A phenylalanine on a helix is the landmark of the binding site on this eukaryotic thioredoxin-dependent peroxiredoxin, here paired with a 73-residue minibinder. All structures and binding outcomes below are computational predictions, and none has been measured.

Target sequence: MNKSNFFIFLSILLIQIQTSTIAKYEYIPRVTLPRQKAPYFSAMAVTPEGKFEVRSLDQYEGQYLIIVFYPFDFTYVCPTELVAFSDAVDQFMAIGAKIIAISTDSHFTHLAWTKTPRNQGGVGKLNIPLLADISKRISKAYGVLVEDEMDELYGAALRGLFIIDGKRTIRTVQINDAPVGRSVEETLRLIKAFQHTDKFGDVCPAGWQPGDSTIVPDQNQKVEYFQKVEENKNKSAKGDL

Starting binder: MKEERLFNKYDLVIEPLDPKYFKIKKKKKGGSLKIDKEEGKEVFRAFIEHLEDSDDPEDQEIVRVLREFLEEN

Predicted starting complex, target first:
């Protein structure tokens, strides 16, 4: 084998190894995770005023955005969540946050649903826009689309909730199976906790509420936090009664 | 209108008139909605206005059918 044939053979072998390695790995679409940038979206929406307007991710830059994915219009379980988030819009706005809801339904069904009173099977007037993910590309990009044709929810979005900060960074992902709704209060708590840690650099411990103690991420100051917690327990136990 | 009409682009079925209500269904999956006739007309007018300048032949057919609903009711 001369030198030219050897180099050609080696190049072919290296290409074969690369191709074989790539072919061994199954393509798995990325799941949208915290610390990643939120996937772009642009969709027709029904506004609170009952108008058709486009809504896109870039319109929410500089604000917290909550995306509430839900399975279907015309159901009676989905309205309880949408109504709860809609009724809380002023609380979210007070902390610099906006809410949108998305399903794979059309803006025609969105409008009809909002025009029908809750006691007649509608959702009634909402204070949040409903986005129409007709192509299902948004629900797929966010990893909440049901793609198994044998699933009763095929072609719908799972109950995904995404908290996206003002820099388009995902801070929280919650995905519930269809039977269980999401909590407005927990959503508010998480935003406040992230805003606190972003401002002060502290760590919010488990179950943190605004006004609770935090942990400074330094070895010596961590001990001080836990020492104070233990001292308060001892004072409560002695000072009872 | 005596028979249901199907709008594939929007996965939408509009069923024959009830005296007081329209029935709006989704073709593939998802429930149905009984909408009061006057509210249904508002939805139809809004969708006509939304689609009437579209170049898509399917949207123009939808506009034509929705205008027939309004004329008959």
């Amino acid at each position: 084998m001369n030198k030219s044939n050897f180099f050609i053979f080696l190049s072919i072998l290296l290409i074969q190894i690369q191709t074989s390695t790539i072919a061994k790995y199954e393509y798995i679409p990325r799941v949208t995770l915290p610390r990643q940038k939120a996937p772009y979206f642009s969709a027709m929406a029904v506004t609170p005023e009952g108008k058709f307007e486009v809504r896109s991710l870039d319109q929410y830059e500089g604000q917290y955005l909550i995306i509430v994915f839900y399975p279907f219009d015309f159901t009676y379980v989905c309205p309880t969540e949408l109504v709860a988030f809609s009724d809380a819009v002023d609380q979210f706005m007070a902390i610099g946050a906006k809410i949108i809801a998305i399903s794979t339904d059309s803006h025609f069904t969105h409008l009809a649903w909002t025009k029908t009173p809750r006691n007649q099977g509608g959702v009634g007037k909402l204070n949040i826009p409903l986005l129409a993910d007709i192509s299902k590309r948004i629900s797929k990009a966010y990893g909440v689309l049901v793609e198994d044709e044998m699933d009763e929810l095929y072609g719908a979005a799972l109950r995904g909730l995404f908290i996206i900060d003002g820099k388009r960074t995902i801070r929280t992902v919650q995905i519930n199976d269809a039977p269980v709704g999401r909590s407005v209060e927990e959503t508010l708590r998480l935003i406040k906790a992230f805003q606190h840690t972003d401002k002060f650099g502290d760590v919010c411990p488990a179950g943190w509420q605004p006004g609770d103690s935090t942990i400074v991420p330094d070895q010596n100051q961590k001990v001080e936090y836990f020492q104070k917690v233990e001292e308060n327990k001892n004072k409560s136990a002695k000072g009872d009664l | 209108m005596k028979e249901e009409r199907l709008f594939n682009k929007y996965d939408l079925v509009i069923e024959p008139l009830d005296p007081k209500y329209f029935k709006i269904k989704k073709k593939k999956k998802g429930g149905s909605l009984k909408i009061d006739k006057e509210e249904g007309k508002e939805v139809f007018r809004a969708f006509i206005e939304h689609l009437e300048d579209s170049d898509d032949p399917e949207d123009q057919e939808i506009v034509r059918v929705l205008r027939e609903f309004l004329e008959e009711n």

That phenylalanine is the target's F108, in the helical stretch from H107 to K115. In the starting model, binder residues L12, I14 and I24 reach it from strands, and V43, F44 and F47 from a helix. The target's F52 lies to one side and its F74 loop to the other.

L33F, on the binder's fourth strand, is expected to hurt binding. The leucine touches target residues F74, A112, W113 and T116. Phenylalanine keeps F74 and A112 and reaches T109, but gives up W113 and T116, while binder I24 loses F74. A flat ring probably fits this hollow less well than a compact, branched side chain.

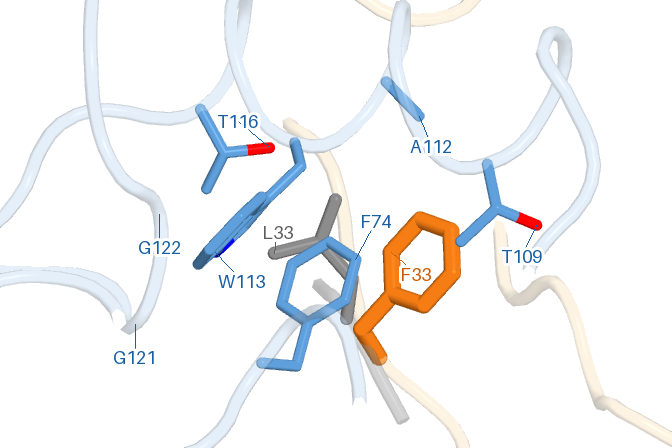
L33F near target F74, A112, W113 and T116, with the old side chain gray, the new one orange and target residues blue. The close-ups each come from a single predicted structure, whose polar contacts are dashed; some don't hold up in repeat predictions, and the text doesn't count them.

With H50N, in the binder's helix, computed binding stays about level, and the edit is not kept. Histidine lies against target M44, F52 and H107 and hydrogen-bonds to H107. Asparagine instead bonds to the target backbone at G50 and F52, and binder E42 loses its salt bridge to target K115. One polar arrangement seems to substitute for another.

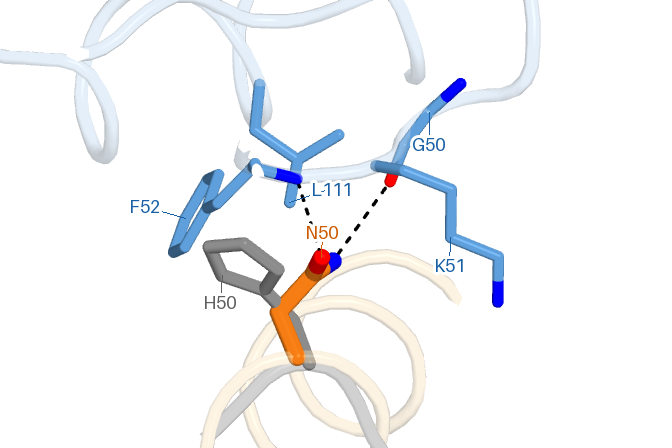
H50N by target G50, K51 and F52, with the old binder laid onto the new pose.

The mutant L33A+V43T sends computed binding sharply down. Alanine retains only target F74. In the binder's helix, V43 touches target F108, L111, A112 and K115, whereas threonine touches only L111. One edit removes hydrophobic bulk and the other puts a hydroxyl on a largely nonpolar surface, so either could be responsible.

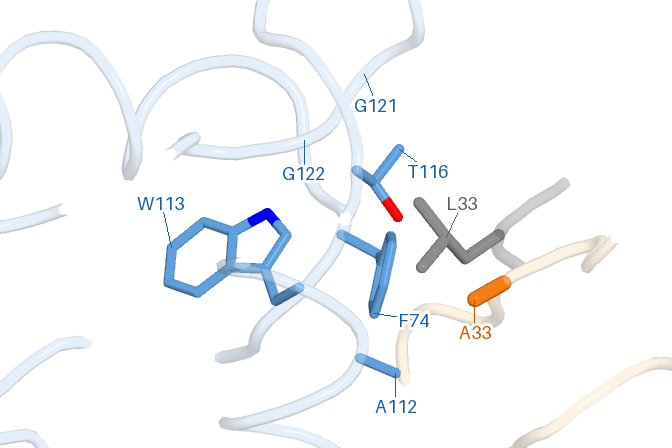
L33A with target F74, A112, W113 and T116.

K29H, in a binder loop, is expected to help. Lysine hydrogen-bonds to the backbone of target D151, while histidine rests against target F72 and G155. A ring beside an aromatic residue plausibly offers more than a flexible lysine's exposed hydrogen bond. This mutant becomes the best design so far.

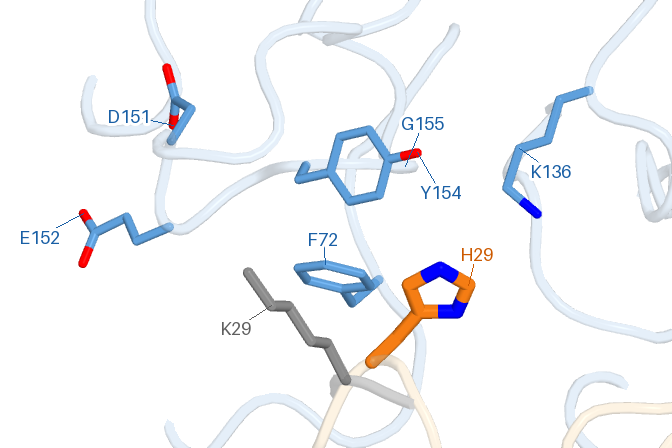
K29H among target F72, D151, Y154 and G155.

Computed binding falls steeply with K23L, on the binder's third strand. The lysine has no persistent contact with the target, yet the mutant cannot be placed reliably. The contacts do not explain this, although an effect on the binder's own fold is possible.

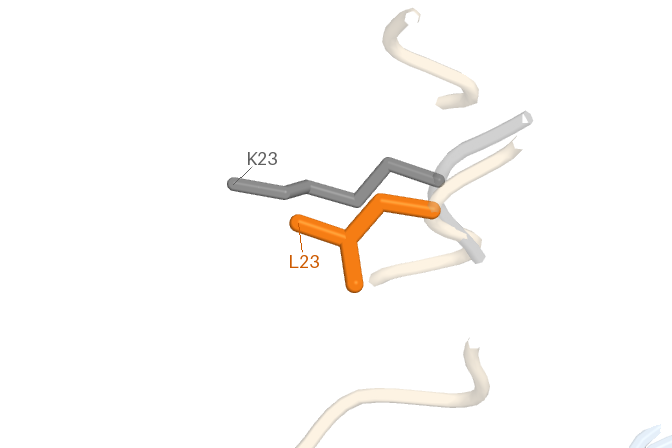
K23L laid onto the earlier design's pose, with no target residue close enough to draw.

H29K+L33V is expected to hurt badly. The restored lysine trades the histidine's contacts with target F72 and G155 for a hydrogen bond to the E152 backbone. Valine touches target F74, T116 and G121 but misses A112 and W113, perhaps because it is too short. Undoing the histidine edit probably accounts for some of the drop.

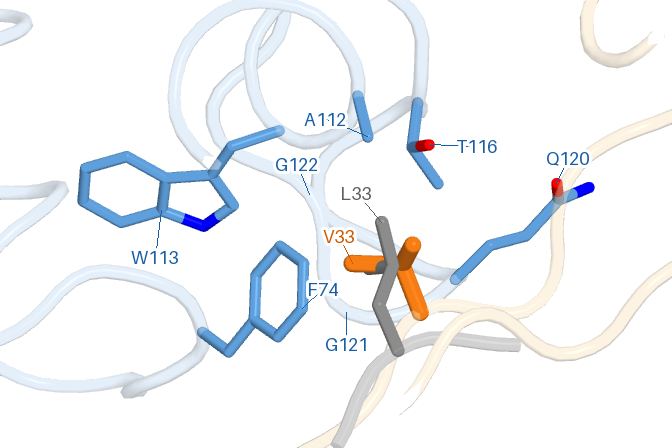
L33V with target F74, A112, W113, T116 and G121.

For L33Y+F44L, computed binding goes far down. Tyrosine touches target F74 and hydrogen-bonds to its backbone, but abandons A112, W113 and T116. In the binder's helix, leucine at 44 still meets target F108. The edits are not separated, but the tyrosine echoes L33F, suggesting that rings sit poorly here.

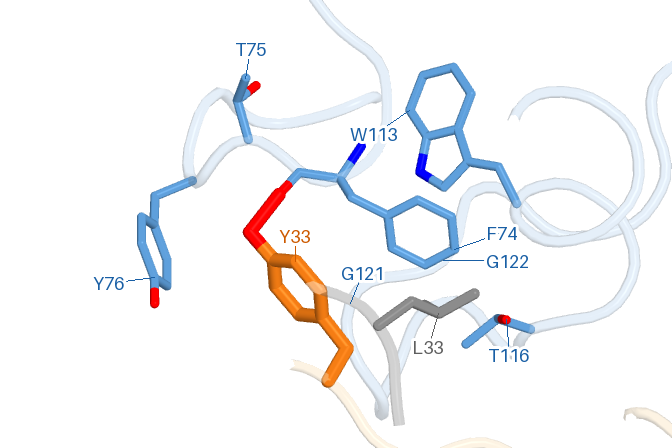
L33Y with target F74, Y76, W113 and T116.

F47K+H50L brings a large drop in computed binding. No dependable pose emerges, so only the old contacts can be read: binder F47 lies against target F52, H107 and F108, and binder H50 bonds to H107. A charge among those rings is probably costly, and leucine cannot make the hydrogen bond.

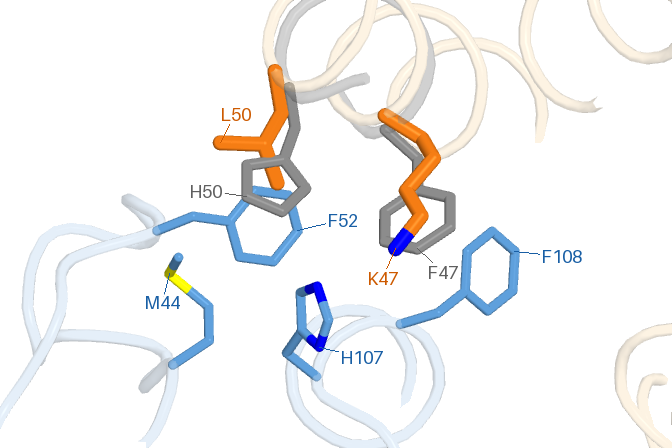
F47K+H50L laid onto the earlier design's pose, by target M44, F52, H107 and F108.

E39D+V43F, both in the binder's helix, is expected to hurt severely. E39 only grazes target K115, whereas V43 nestles among target F108, L111, A112 and K115. The mutant's position on the target is uncertain. Crowding by the phenylalanine is a reasonable guess, though the aspartate may contribute.

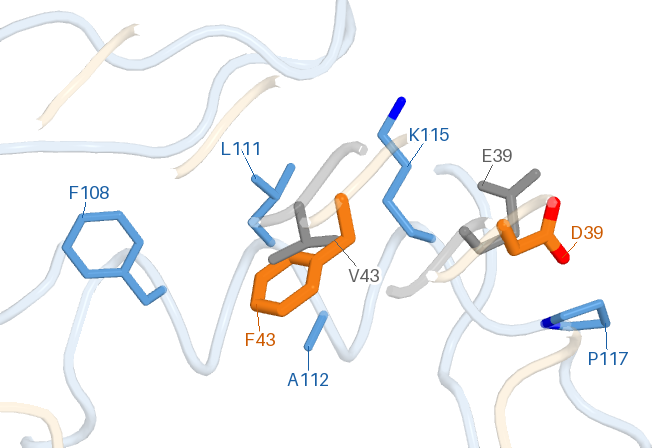
E39D+V43F near target F108, L111, A112 and K115.

F44Q lowers computed binding. The binder's phenylalanine touches target F108, and glutamine makes no lasting contact with the target. The likely cost is the loss of nonpolar cover for that ring.

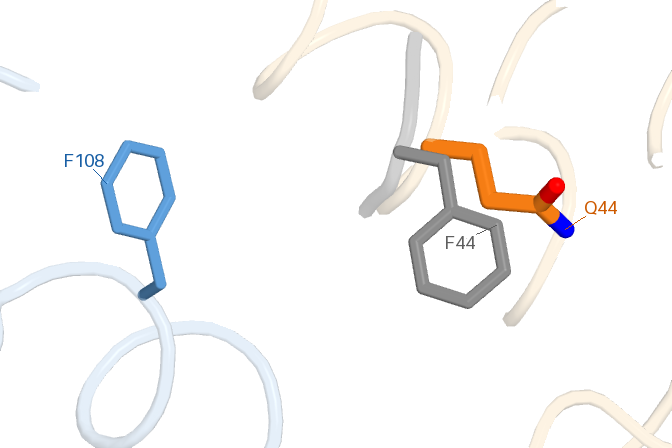
F44Q beside target F108.

With E39N+F47I, computed binding goes up. Where glutamate merely brushes target K115, asparagine hydrogen-bonds to its backbone. Isoleucine keeps target F108 but lets go of F52 and H107. Elsewhere in the binder, Y10 gains F108 as I14, I24 and V43 lose it, and K28 approaches the like-charged target K136. The new bond or the rearranged packing could explain the gain, so neither edit can be credited alone. Both join H29 in the best design so far.

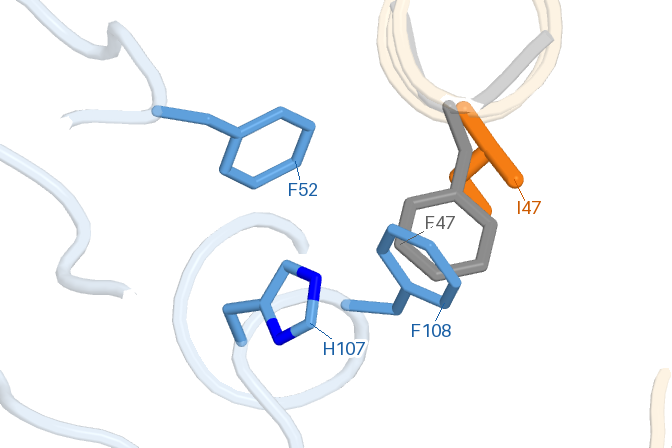
F47I with target F52, H107 and F108.

I47Q is expected to hurt greatly. Glutamine still touches target F108 and adds a hydrogen bond to target H107, but binder H50 loses its own bond to that residue. The amide thus seems to replace an existing bond while bringing polarity to an aromatic surface.

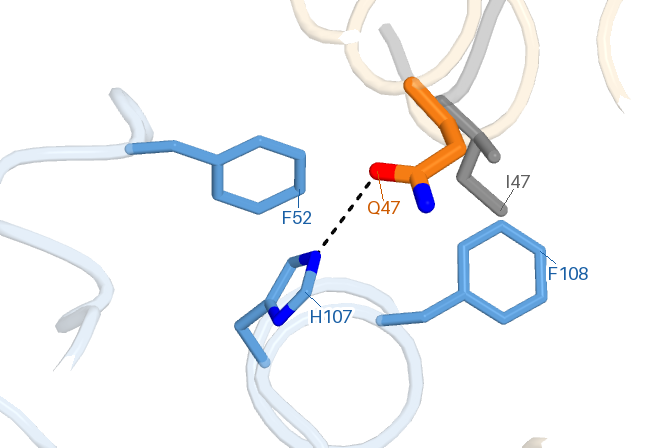
I47Q with target F52, H107 and F108.

Computed binding drops heavily for K26N+E42D. On the binder's third strand, K26 forms a salt bridge with target D105, bonds to the D73 backbone and lies along F74 and T109. In the helix, binder E42 pairs with target K115. Both replacements are shorter, and asparagine is uncharged, so both bridges may fail, but the mutant's pose is too uncertain to tell.

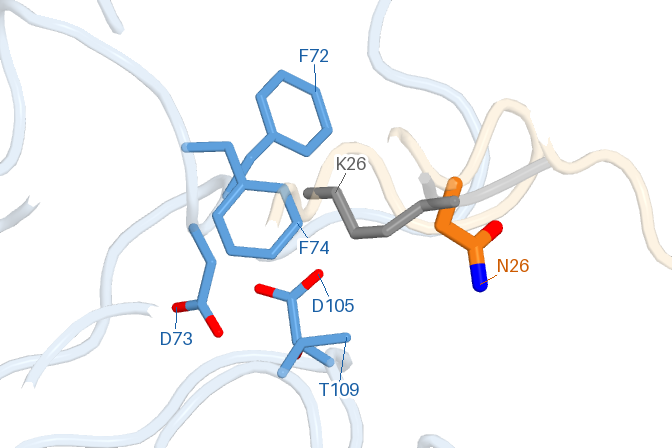
K26N laid onto the earlier design's pose, by target D73, F74, D105 and T109.

K26V+I47S is likewise expected to do great harm, and it yields no trustworthy pose. Valine cannot make the lysine's polar contacts with target D73 and D105, and serine offers target F108 little nonpolar surface. Their separate costs are unknown.

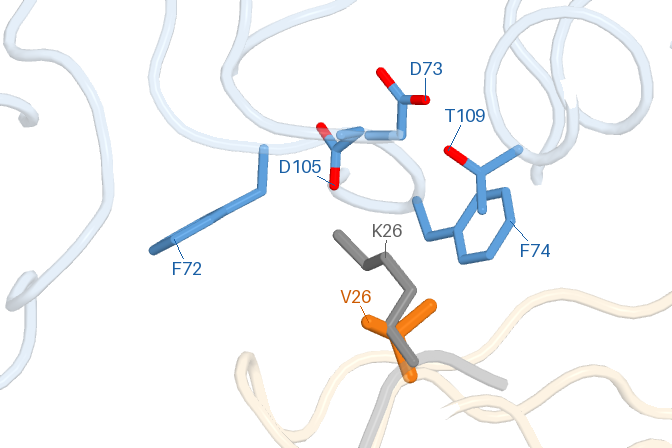
K26V laid onto the earlier design's pose, by target D73, F74, D105 and T109.

I47L takes computed binding a long way down. Leucine keeps target F108 and adds F52, and binder K28 moves away from target K136. These changes look harmless and do not explain the result. Side-chain shape may matter here, since the two isomers differ only in where they branch.

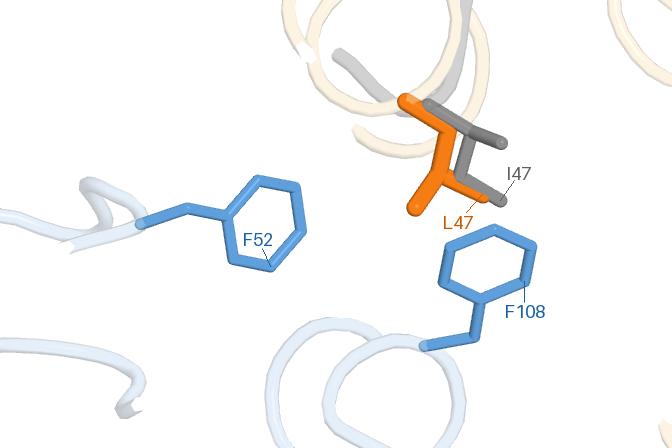
I47L with target F52 and F108.

K34E+A46G is expected to hurt considerably. Before and after, binder strand position 34 only skims target T116 and Q120, and helix position 46 only skims target F52 and L111. The losses lie elsewhere: binder Y10, L12 and L33 part from target I134, F108 and W113, respectively. Glycine may loosen the helix, or the charge reversal may shift the binder.

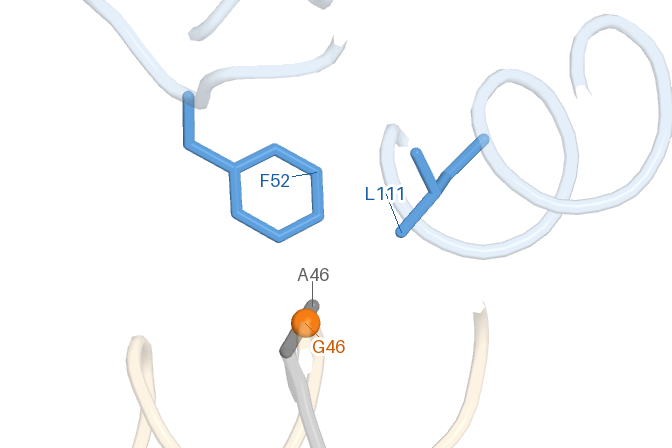
A46G near target F52 and L111.

The best design overall is K29H+E39N+F47I. It has a confidently modelled interface and is predicted to bind far better than the starting binder.

Final binder: MKEERLFNKYDLVIEPLDPKYFKIKKKKHGGSLKIDKENGKEVFRAIIEHLEDSDDPEDQEIVRVLREFLEEN

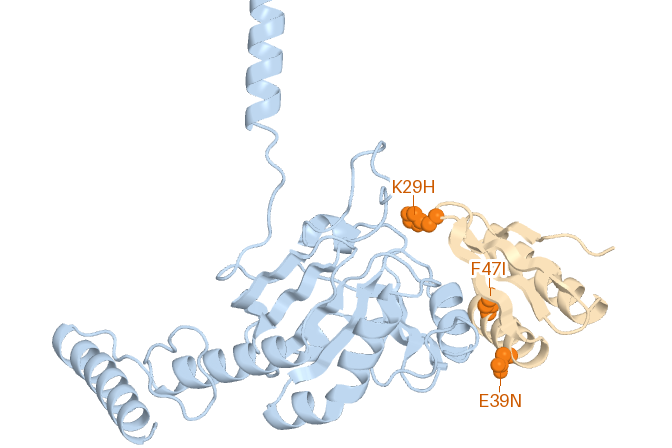
The final complex, with the target pale blue, the binder pale orange and the side chains that differ from the start as orange spheres.

For this target, the predictions favor hydrophobic cover around its F108, supplied by binder Y10, L12, I47 and L51 together with H50. Isoleucine is preferred at binder position 47 over glutamine and even leucine, and phenylalanine at 44 over glutamine. Leucine at 33 best suits the hollow formed by target F74, A112, W113 and T116, as every mutant with a smaller or aromatic residue there fares worse. Valine at 43 appears to suit target L111 and A112, though it is changed only in double mutants.

Around this core, the models favor a histidine at binder position 29 against target F72, and a hydrogen-bonding residue at 50, either histidine or asparagine. With less certainty, because the evidence comes from paired edits, they favor N39 at the backbone of target K115 and long charged side chains at 26 and 42 to reach target D105 and K115. They argue against putting polar groups in place of the hydrophobic core, shortening the salt-bridge partners, or assuming that a binder residue with little target contact, such as K23, is free to change.